The target is a DinB family protein from Bacteroidota, and the sequence used here may be just one domain of it. The site is a helical surface with adjoining loops, where exposed hydrophobic side chains lie among charged ones. The binder is a nanobody, numbered sequentially along its chain rather than by an antibody scheme. All structures and binding effects described here are computed predictions, not measurements.

Target sequence: MNKEGIIQQLRVNHQKFCEAVLLLTDEEFISRANGKWTAGQQLDHIYRSVNALNLGLALPKFIIRLYAGKANRPSKTYEALIAKYKLRLGAGGKAVGRFLPREIGNKEKLSQKEKLINAVESLCKKINRYSEPQLDYYILPHPLLGKLTIREMLYFTIYHVEHHQNLTLKNLGK

Starting nanobody: DVQLQESGGGLVQAGGSLRLSCAASGSIIDFLMMGWWRQAPGKEREFVARILSNGKTKLADSVKGRFTISIDSAENTLALQMNRLKPEDTAVYYCFALGQTVYWGQGTQVTVSS

Predicted structure:
Amino acid sequence: MNKEGIIQQLRVNHQKFCEAVLLLTDEEFISRANGKWTAGQQLDHIYRSVNALNLGLALPKFIIRLYAGKANRPSKTYEALIAKYKLRLGAGGKAVGRFLPREIGNKEKLSQKEKLINAVESLCKKINRYSEPQLDYYILPHPLLGKLTIREMLYFTIYHVEHHQNLTLKNLGK
Amino acid sequence: DVQLQESGGGLVQAGGSLRLSCAASGSIIDFLMMGWWRQAPGKEREFVARILSNGKTKLADSVKGRFTISIDSAENTLALQMNRLKPEDTAVYYCFALGQTVYWGQGTQVTVSS
Repeated sequence: MNKEGIIQQLRVNHQKFCEAVLLLTDEEFISRANGKWTAGQQLDHIYRSVNALNLGLALPKFIIRLYAGKANRPSKTYEALIAKYKLRLGAGGKAVGRFLPREIGNKEKLSQKEKLINAVESLCKKINRYSEPQLDYYILPHPLLGKLTIREMLYFTIYHVEHHQNLTLKNLGK
Repeated sequence: DVQLQESGGGLVQAGGSLRLSCAASGSIIDFLMMGWWRQAPGKEREFVARILSNGKTKLADSVKGRFTISIDSAENTLALQMNRLKPEDTAVYYCFALGQTVYWGQGTQVTVSS
């Protein structure tokens, strides 16, 4: 998946998640079933994930290389990265630390959605500062998947919102 | 691009019934959710009913027990059966579907006279 395709998928998938959340009733948005995250917590979790990547990519490229090194292998395909993520989730991978969401109430729903969309647009702008080879050259740490190329981090980000969208809808009460 | 078209609205006496239909240009099974919102004159849109791709349904408390939402996969339509209609149900009813984005129909007027 090239840079233009990545940017398109980031926008489409995050917009779709936001629309799914906006289509919930106010009761559903704050409802907690079986100890699962609320839709508001899902929205905050995705924001925290996108924002963490934004902070990593805010560093100058030479700082990223000095801190994290360079890739020692080609980037995985989108499908291969997602398969690895699903395996790690099945082995008990969970969100920890700064990725744990706070409660988001109905009064904050629209502002939190705007924060997420703005974070995705900011990420897309930073991606444009990288050439296609540079997306495969620089690496960052991922809390579950280890060191990933920037292309692989972006593949994760495209899928991660879809995964949590599906959890949000699955966790709705009857 | 997906197109939604509502039908079945009209004028009905209080206590009567109407059946709204929403035809989709795309395959209805590809949507994560479909449903109905309504807007009365001078009021904000309010939720009426929703069905998820896994078959789970939700109805607003104000219509529970009177309205039924269903999918006719053979006709590729979403339906809203509205029974025991009240003047308070008077509104424009909008079909929606969530695919890659949210799609809205043009709306159909339902008028319930006392």

In the starting model, the target's Leu23 is surrounded by the binder's Met33 (CDR1), Phe96, Leu98 and Val102 (CDR3), and framework Trp104. Binder Leu32 lies against target Lys16, Gln165 and Leu169. In CDR2, Arg50 forms a salt bridge with target Glu28, and Lys58 leans on the same glutamate. Framework Phe47 meets target Thr25. Each mutant is made from, and compared with, the best design so far, called the working design.

The first mutant combines K56F in CDR2 with G99L and T101V in CDR3, and the changes are predicted to help binding. Lys56 only grazed target Lys170 and Leu172, whereas Phe56 rests on Gly173. Leu99 brushes target Lys16 just as glycine did, and Val101 drops a faint contact with Glu19. Elsewhere, binder Met33 gains target Ala20, while Val102 loses Leu23. Replacing a positive charge near target lysines with a flat ring may help, but no change is tested alone. All three enter the working design.

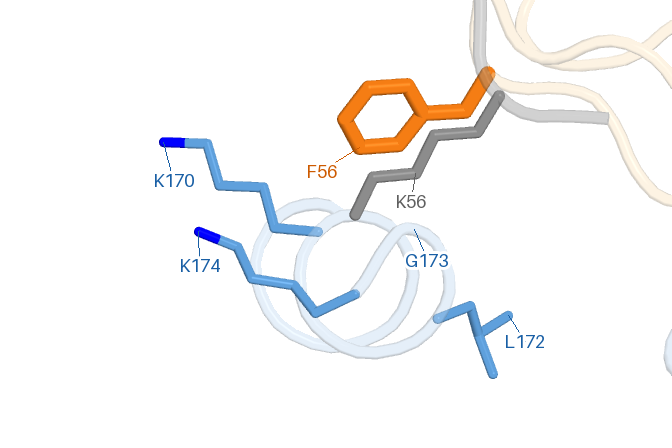
K56F near target Lys170, Leu172, Gly173 and Lys174, with the old side chain gray, the new one orange and target residues blue. Dashes in these pictures mark polar contacts in a single prediction; the text goes by what most predictions agree on, which may be fewer bonds.

For R50W, L99I and V102Q, the model expects binding to fall sharply. Arg50 paired with target Glu28, Leu99 grazed Lys16 and Val102 lay against Glu19. The mutant cannot be placed reliably, so its contacts are unknown. Tryptophan cannot form a salt bridge, which makes R50W a suspect, though the other changes may contribute.

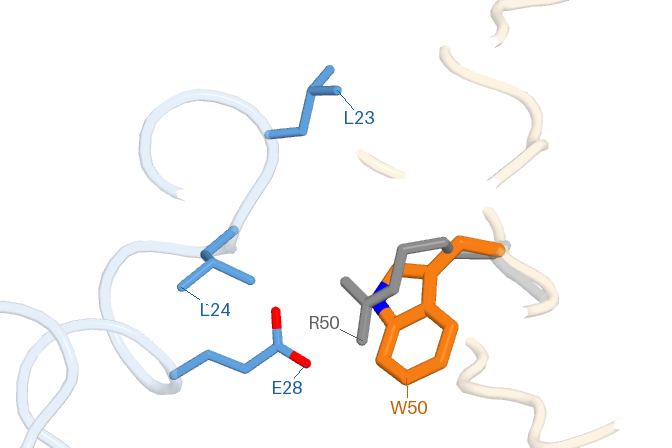
R50W overlaid on the earlier design's pose, with target Leu23, Leu24 and Glu28.

With M33R, R50Y and V102L, predicted affinity is far lower than the working design's. No dependable binding arrangement emerges. Besides removing the partner of target Glu28, this mutant puts a charge where binder Met33 covered the nonpolar Ala20 and Leu23. Either could be costly, as could lengthening the side chain beside target Glu19.

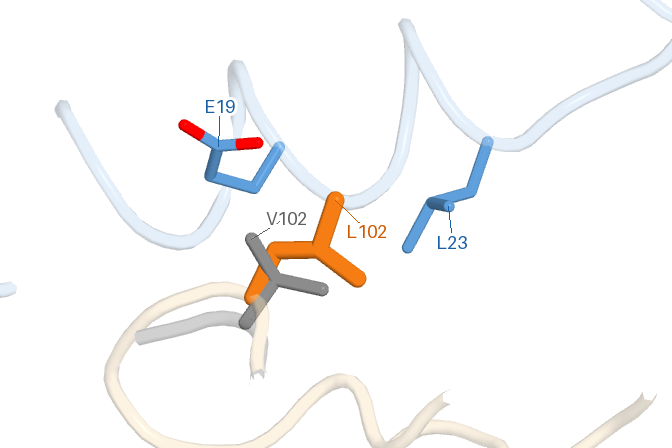
V102L overlaid on the earlier design's pose, with target Glu19 and Leu23.

The V102L change alone is predicted to hurt binding. Valine sat against target Glu19, but leucine finds no lasting contact, and the nanobody adopts a different pose. In this background, the longer side chain may not fit the original arrangement. The working design keeps Val102.

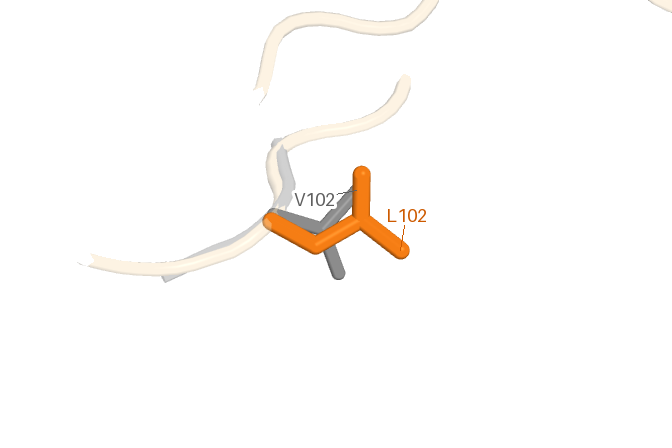
V102L, with the old binder overlaid on the new pose and no target residue close enough to draw.

For L32Y and L98Y, the model expects a steep drop in binding. Both leucines were well embedded, Leu32 against target Lys16, Gln165 and Leu169, and Leu98 against Glu19, Ala20 and Leu23. The mutant yields no trustworthy complex. Rigid rings with polar tips may be too bulky for one or both spaces.

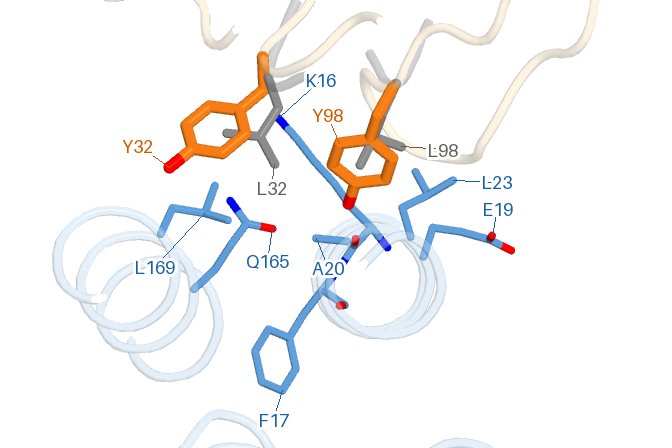
L32Y and L98Y overlaid on the earlier design's pose, with target Lys16, Glu19, Ala20, Leu23, Gln165 and Leu169.

The mutant carrying R50Y, L99E and Q100N has much lower predicted affinity. Its position on the target is uncertain. It gives up the charge facing target Glu28, adds an acid near Lys16 and shortens binder Gln100, which reached Val12. The lost salt bridge is again a plausible cause, but is not isolated.

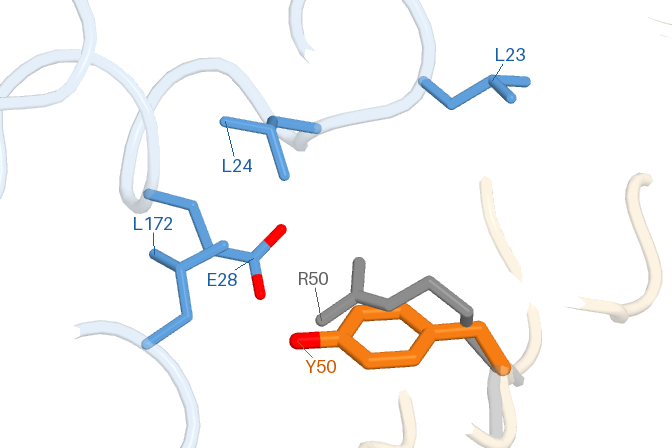
R50Y overlaid on the earlier design's pose, with target Leu23, Leu24, Glu28 and Leu172.

The N54D change in CDR2 is predicted to help binding greatly. Neither asparagine nor aspartate touches the target consistently here, and the only gain is binder Met33 reaching target Leu169. The contacts do not explain so large an effect. One possibility is longer-range attraction between the new negative charge and target lysines. Asp54 joins the working design.

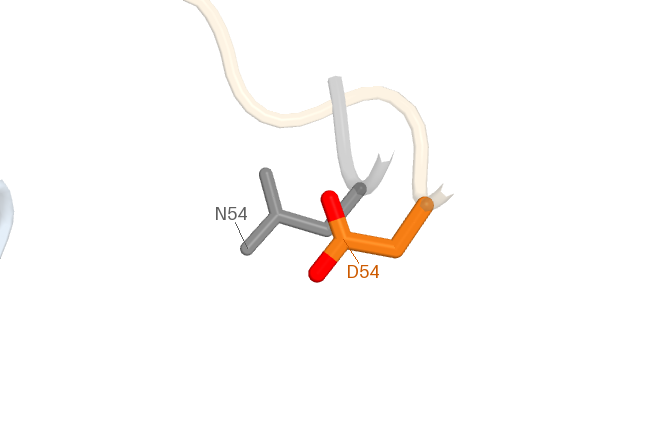
N54D, with no target residue close enough to draw.

For R50F, L98W and Q100E, the model expects binding to fall a long way. It finds no convincing placement. Phenylalanine cannot match the charge of target Glu28, tryptophan needs much more room than leucine over Ala20 and Leu23, and glutamate brings a charge beside Val12. Their effects cannot be separated.

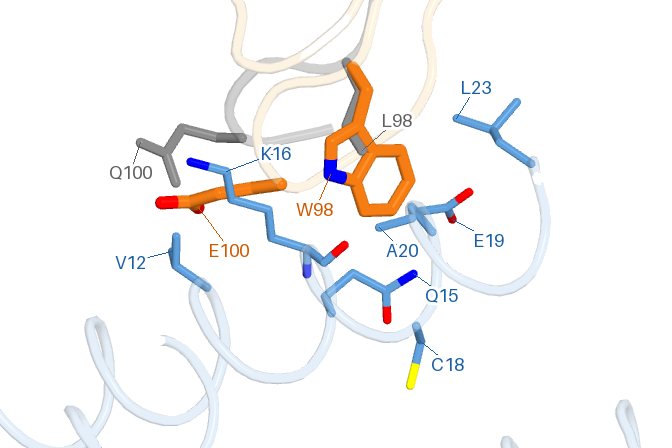
L98W and Q100E overlaid on the earlier design's pose, with target Val12, Lys16, Glu19, Ala20 and Leu23.

With M34A and V102L, predicted affinity is higher than the working design's. CDR1 position 34 has no consistent target contact as either residue. Val102, by now back against target Leu23, becomes a leucine spanning both Glu19 and Leu23. Binder Leu98 gains target Lys16, while Phe56 leaves Gly173. Since V102L was unfavorable earlier, context seems to matter: the smaller Ala34 may let the loops settle differently, and Asp54 is now present too. Both changes are carried forward.

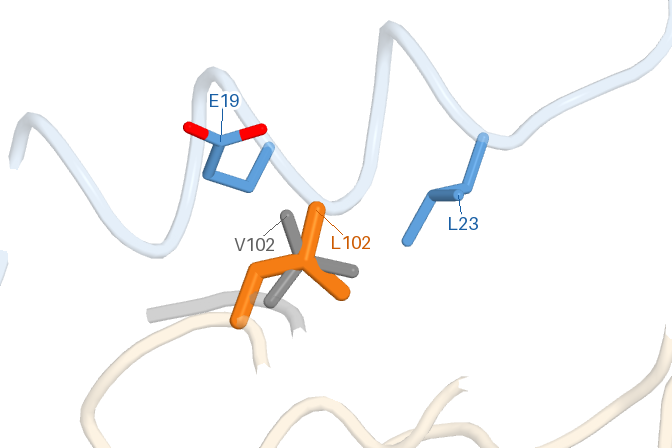
V102L beside target Glu19 and Leu23.

The L32M and R50K changes are predicted to hurt binding badly. Both look conservative, yet no reliable complex results. Methionine is unbranched and floppier than the leucine that fitted against target Lys16, Gln165 and Leu169. Lysine keeps the charge opposite Glu28 but lacks arginine's broad hydrogen-bonding group.

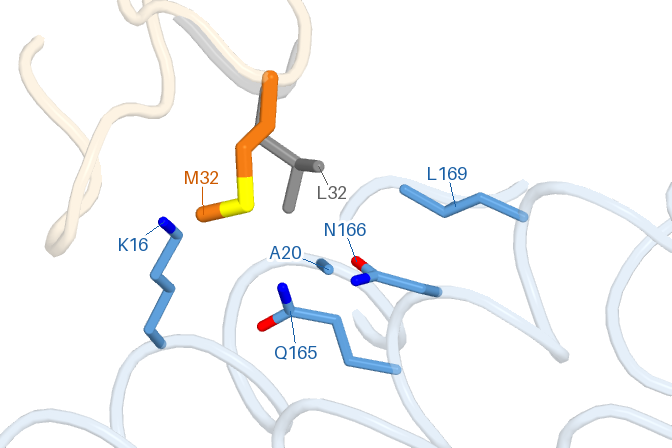
L32M overlaid on the earlier design's pose, with target Lys16, Ala20, Gln165, Asn166 and Leu169.

For D54Q and K58H, the model expects binding to hold about level. In the current working design, Asp54 forms a salt bridge with target Lys174, which glutamine loses. His58 leaves target Glu28 to rest on Leu172 and hydrogen-bond to the Gly173 backbone, while binder Arg50 adds a hydrogen bond to the backbone of target Leu23. Gains and losses may cancel. Neither change is kept.

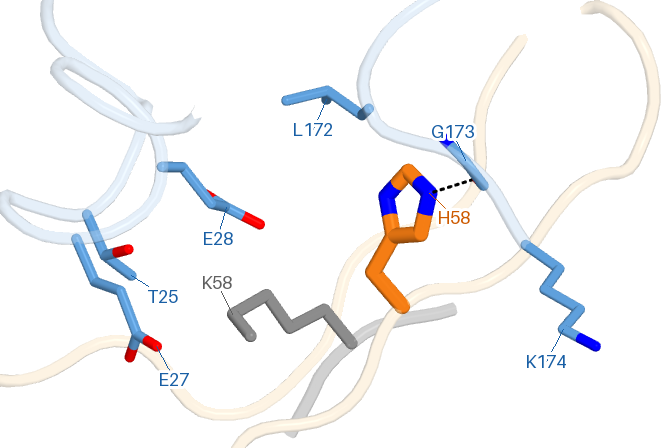
K58H with target Glu28, Leu172, Gly173 and Lys174.

With R50K alone, predicted affinity is lower. Lysine still forms the salt bridge with target Glu28, so the contacts offer no direct explanation. Arginine's longer reach and flat guanidinium group may give better geometry. The drop is smaller than when L32M accompanied it, suggesting that the methionine added a cost of its own.

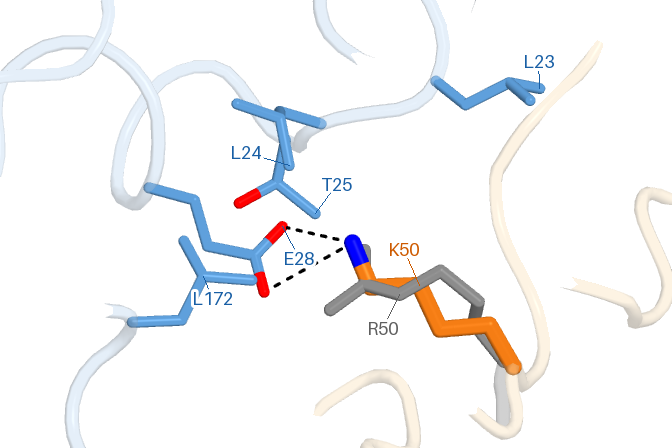
R50K with target Leu23, Leu24, Thr25, Glu28 and Leu172.

The L98F and L102R changes are predicted to hurt binding severely. Both binder leucines covered target Glu19 and Leu23, with Leu98 also meeting Lys16 and Ala20. The mutant has no well-defined pose. Arginine could in principle pair with Glu19, but its charge beside Leu23, or crowding by the ring, may outweigh that.

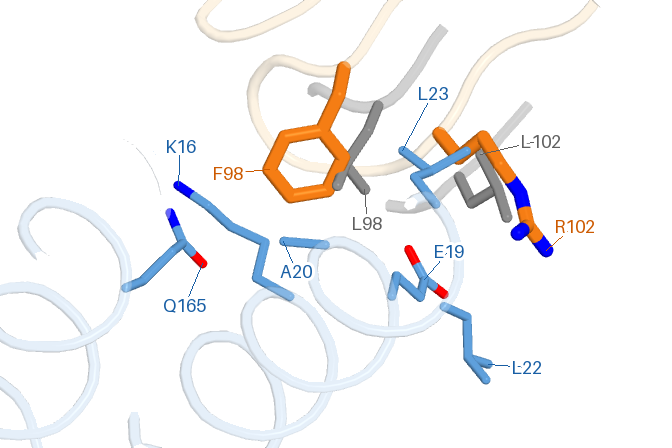
L98F and L102R with target Lys16, Glu19, Ala20 and Leu23.

For L32S, F96I and L99Y, the model expects binding to fall heavily. Ser32 hydrogen-bonds to target Lys16 but gives up leucine's packing there and on Gln165 and Leu169. Ile96 still touches target Leu23, and Tyr99 keeps the backbone hydrogen bond that Leu99 now makes to Lys16. Binder Met33 loses target Ala20, and Trp104 loses Leu23. The new polar bond seems a poor exchange for hydrophobic coverage, although blame cannot be assigned to one change.

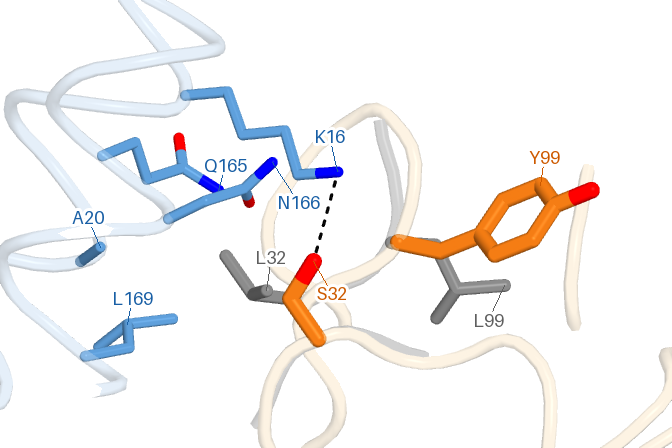
L32S and L99Y with target Lys16, Ala20, Gln165, Asn166 and Leu169.

With L52D in CDR2, predicted affinity is lower. Leu52 only skimmed target Leu169, Leu172 and Lys174, but aspartate keeps no stable contact, even with that lysine. Binder Leu102 and Trp104 also slip off target Leu23. A lightly touching hydrophobic residue may therefore help seat the whole nanobody.

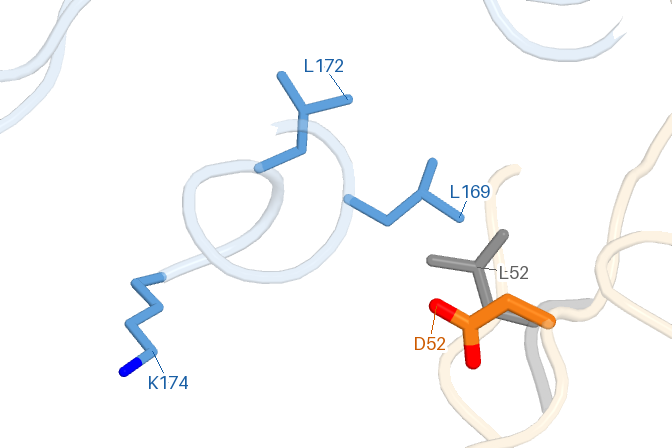
L52D near target Leu169, Leu172 and Lys174.

The best design overall carries M34A, N54D, K56F, G99L, T101V and V102L. It is predicted to bind far better than the start, with a confidently modelled interface.

Final nanobody: DVQLQESGGGLVQAGGSLRLSCAASGSIIDFLMAGWWRQAPGKEREFVARILSDGFTKLADSVKGRFTISIDSAENTLALQMNRLKPEDTAVYYCFALLQVLYWGQGTQVTVSS

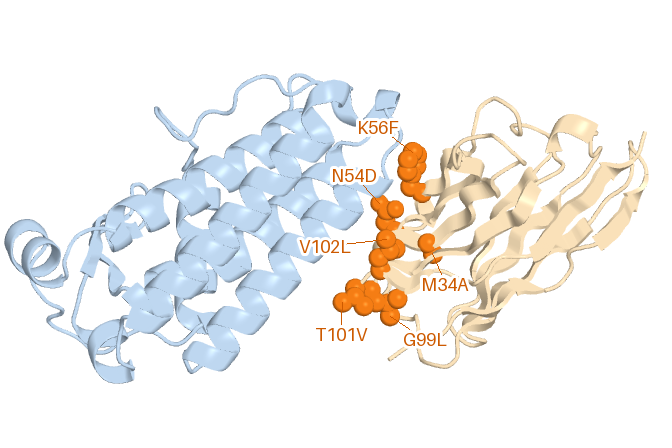
The whole final complex, with the target pale blue, the binder pale orange and side chains that differ from the start as orange spheres.

The predictions favor a nonpolar cover over target Ala20, Leu23 and Leu169, supplied by binder Leu32, Met33, Phe96, Leu98, Leu102 and Trp104. Leucine is the best-supported choice at 32 and 98, while at 102 it is favored only alongside Ala34 and Asp54. Around this core, the models prefer arginine at 50 for target Glu28, aspartate at 54 near Lys174 and a hydrophobic residue at 52. Binder Phe56 also rests on target Lys174, and the backbone at 99 bonds to Lys16. Positions 54 and 58 tolerate a paired exchange. The predictions argue against replacing Arg50, even with lysine, and against aspartate at 52. Aromatic rings at 32 or 98 and charges beside target Leu23 also look best avoided, though that evidence comes only from mutants with several changes.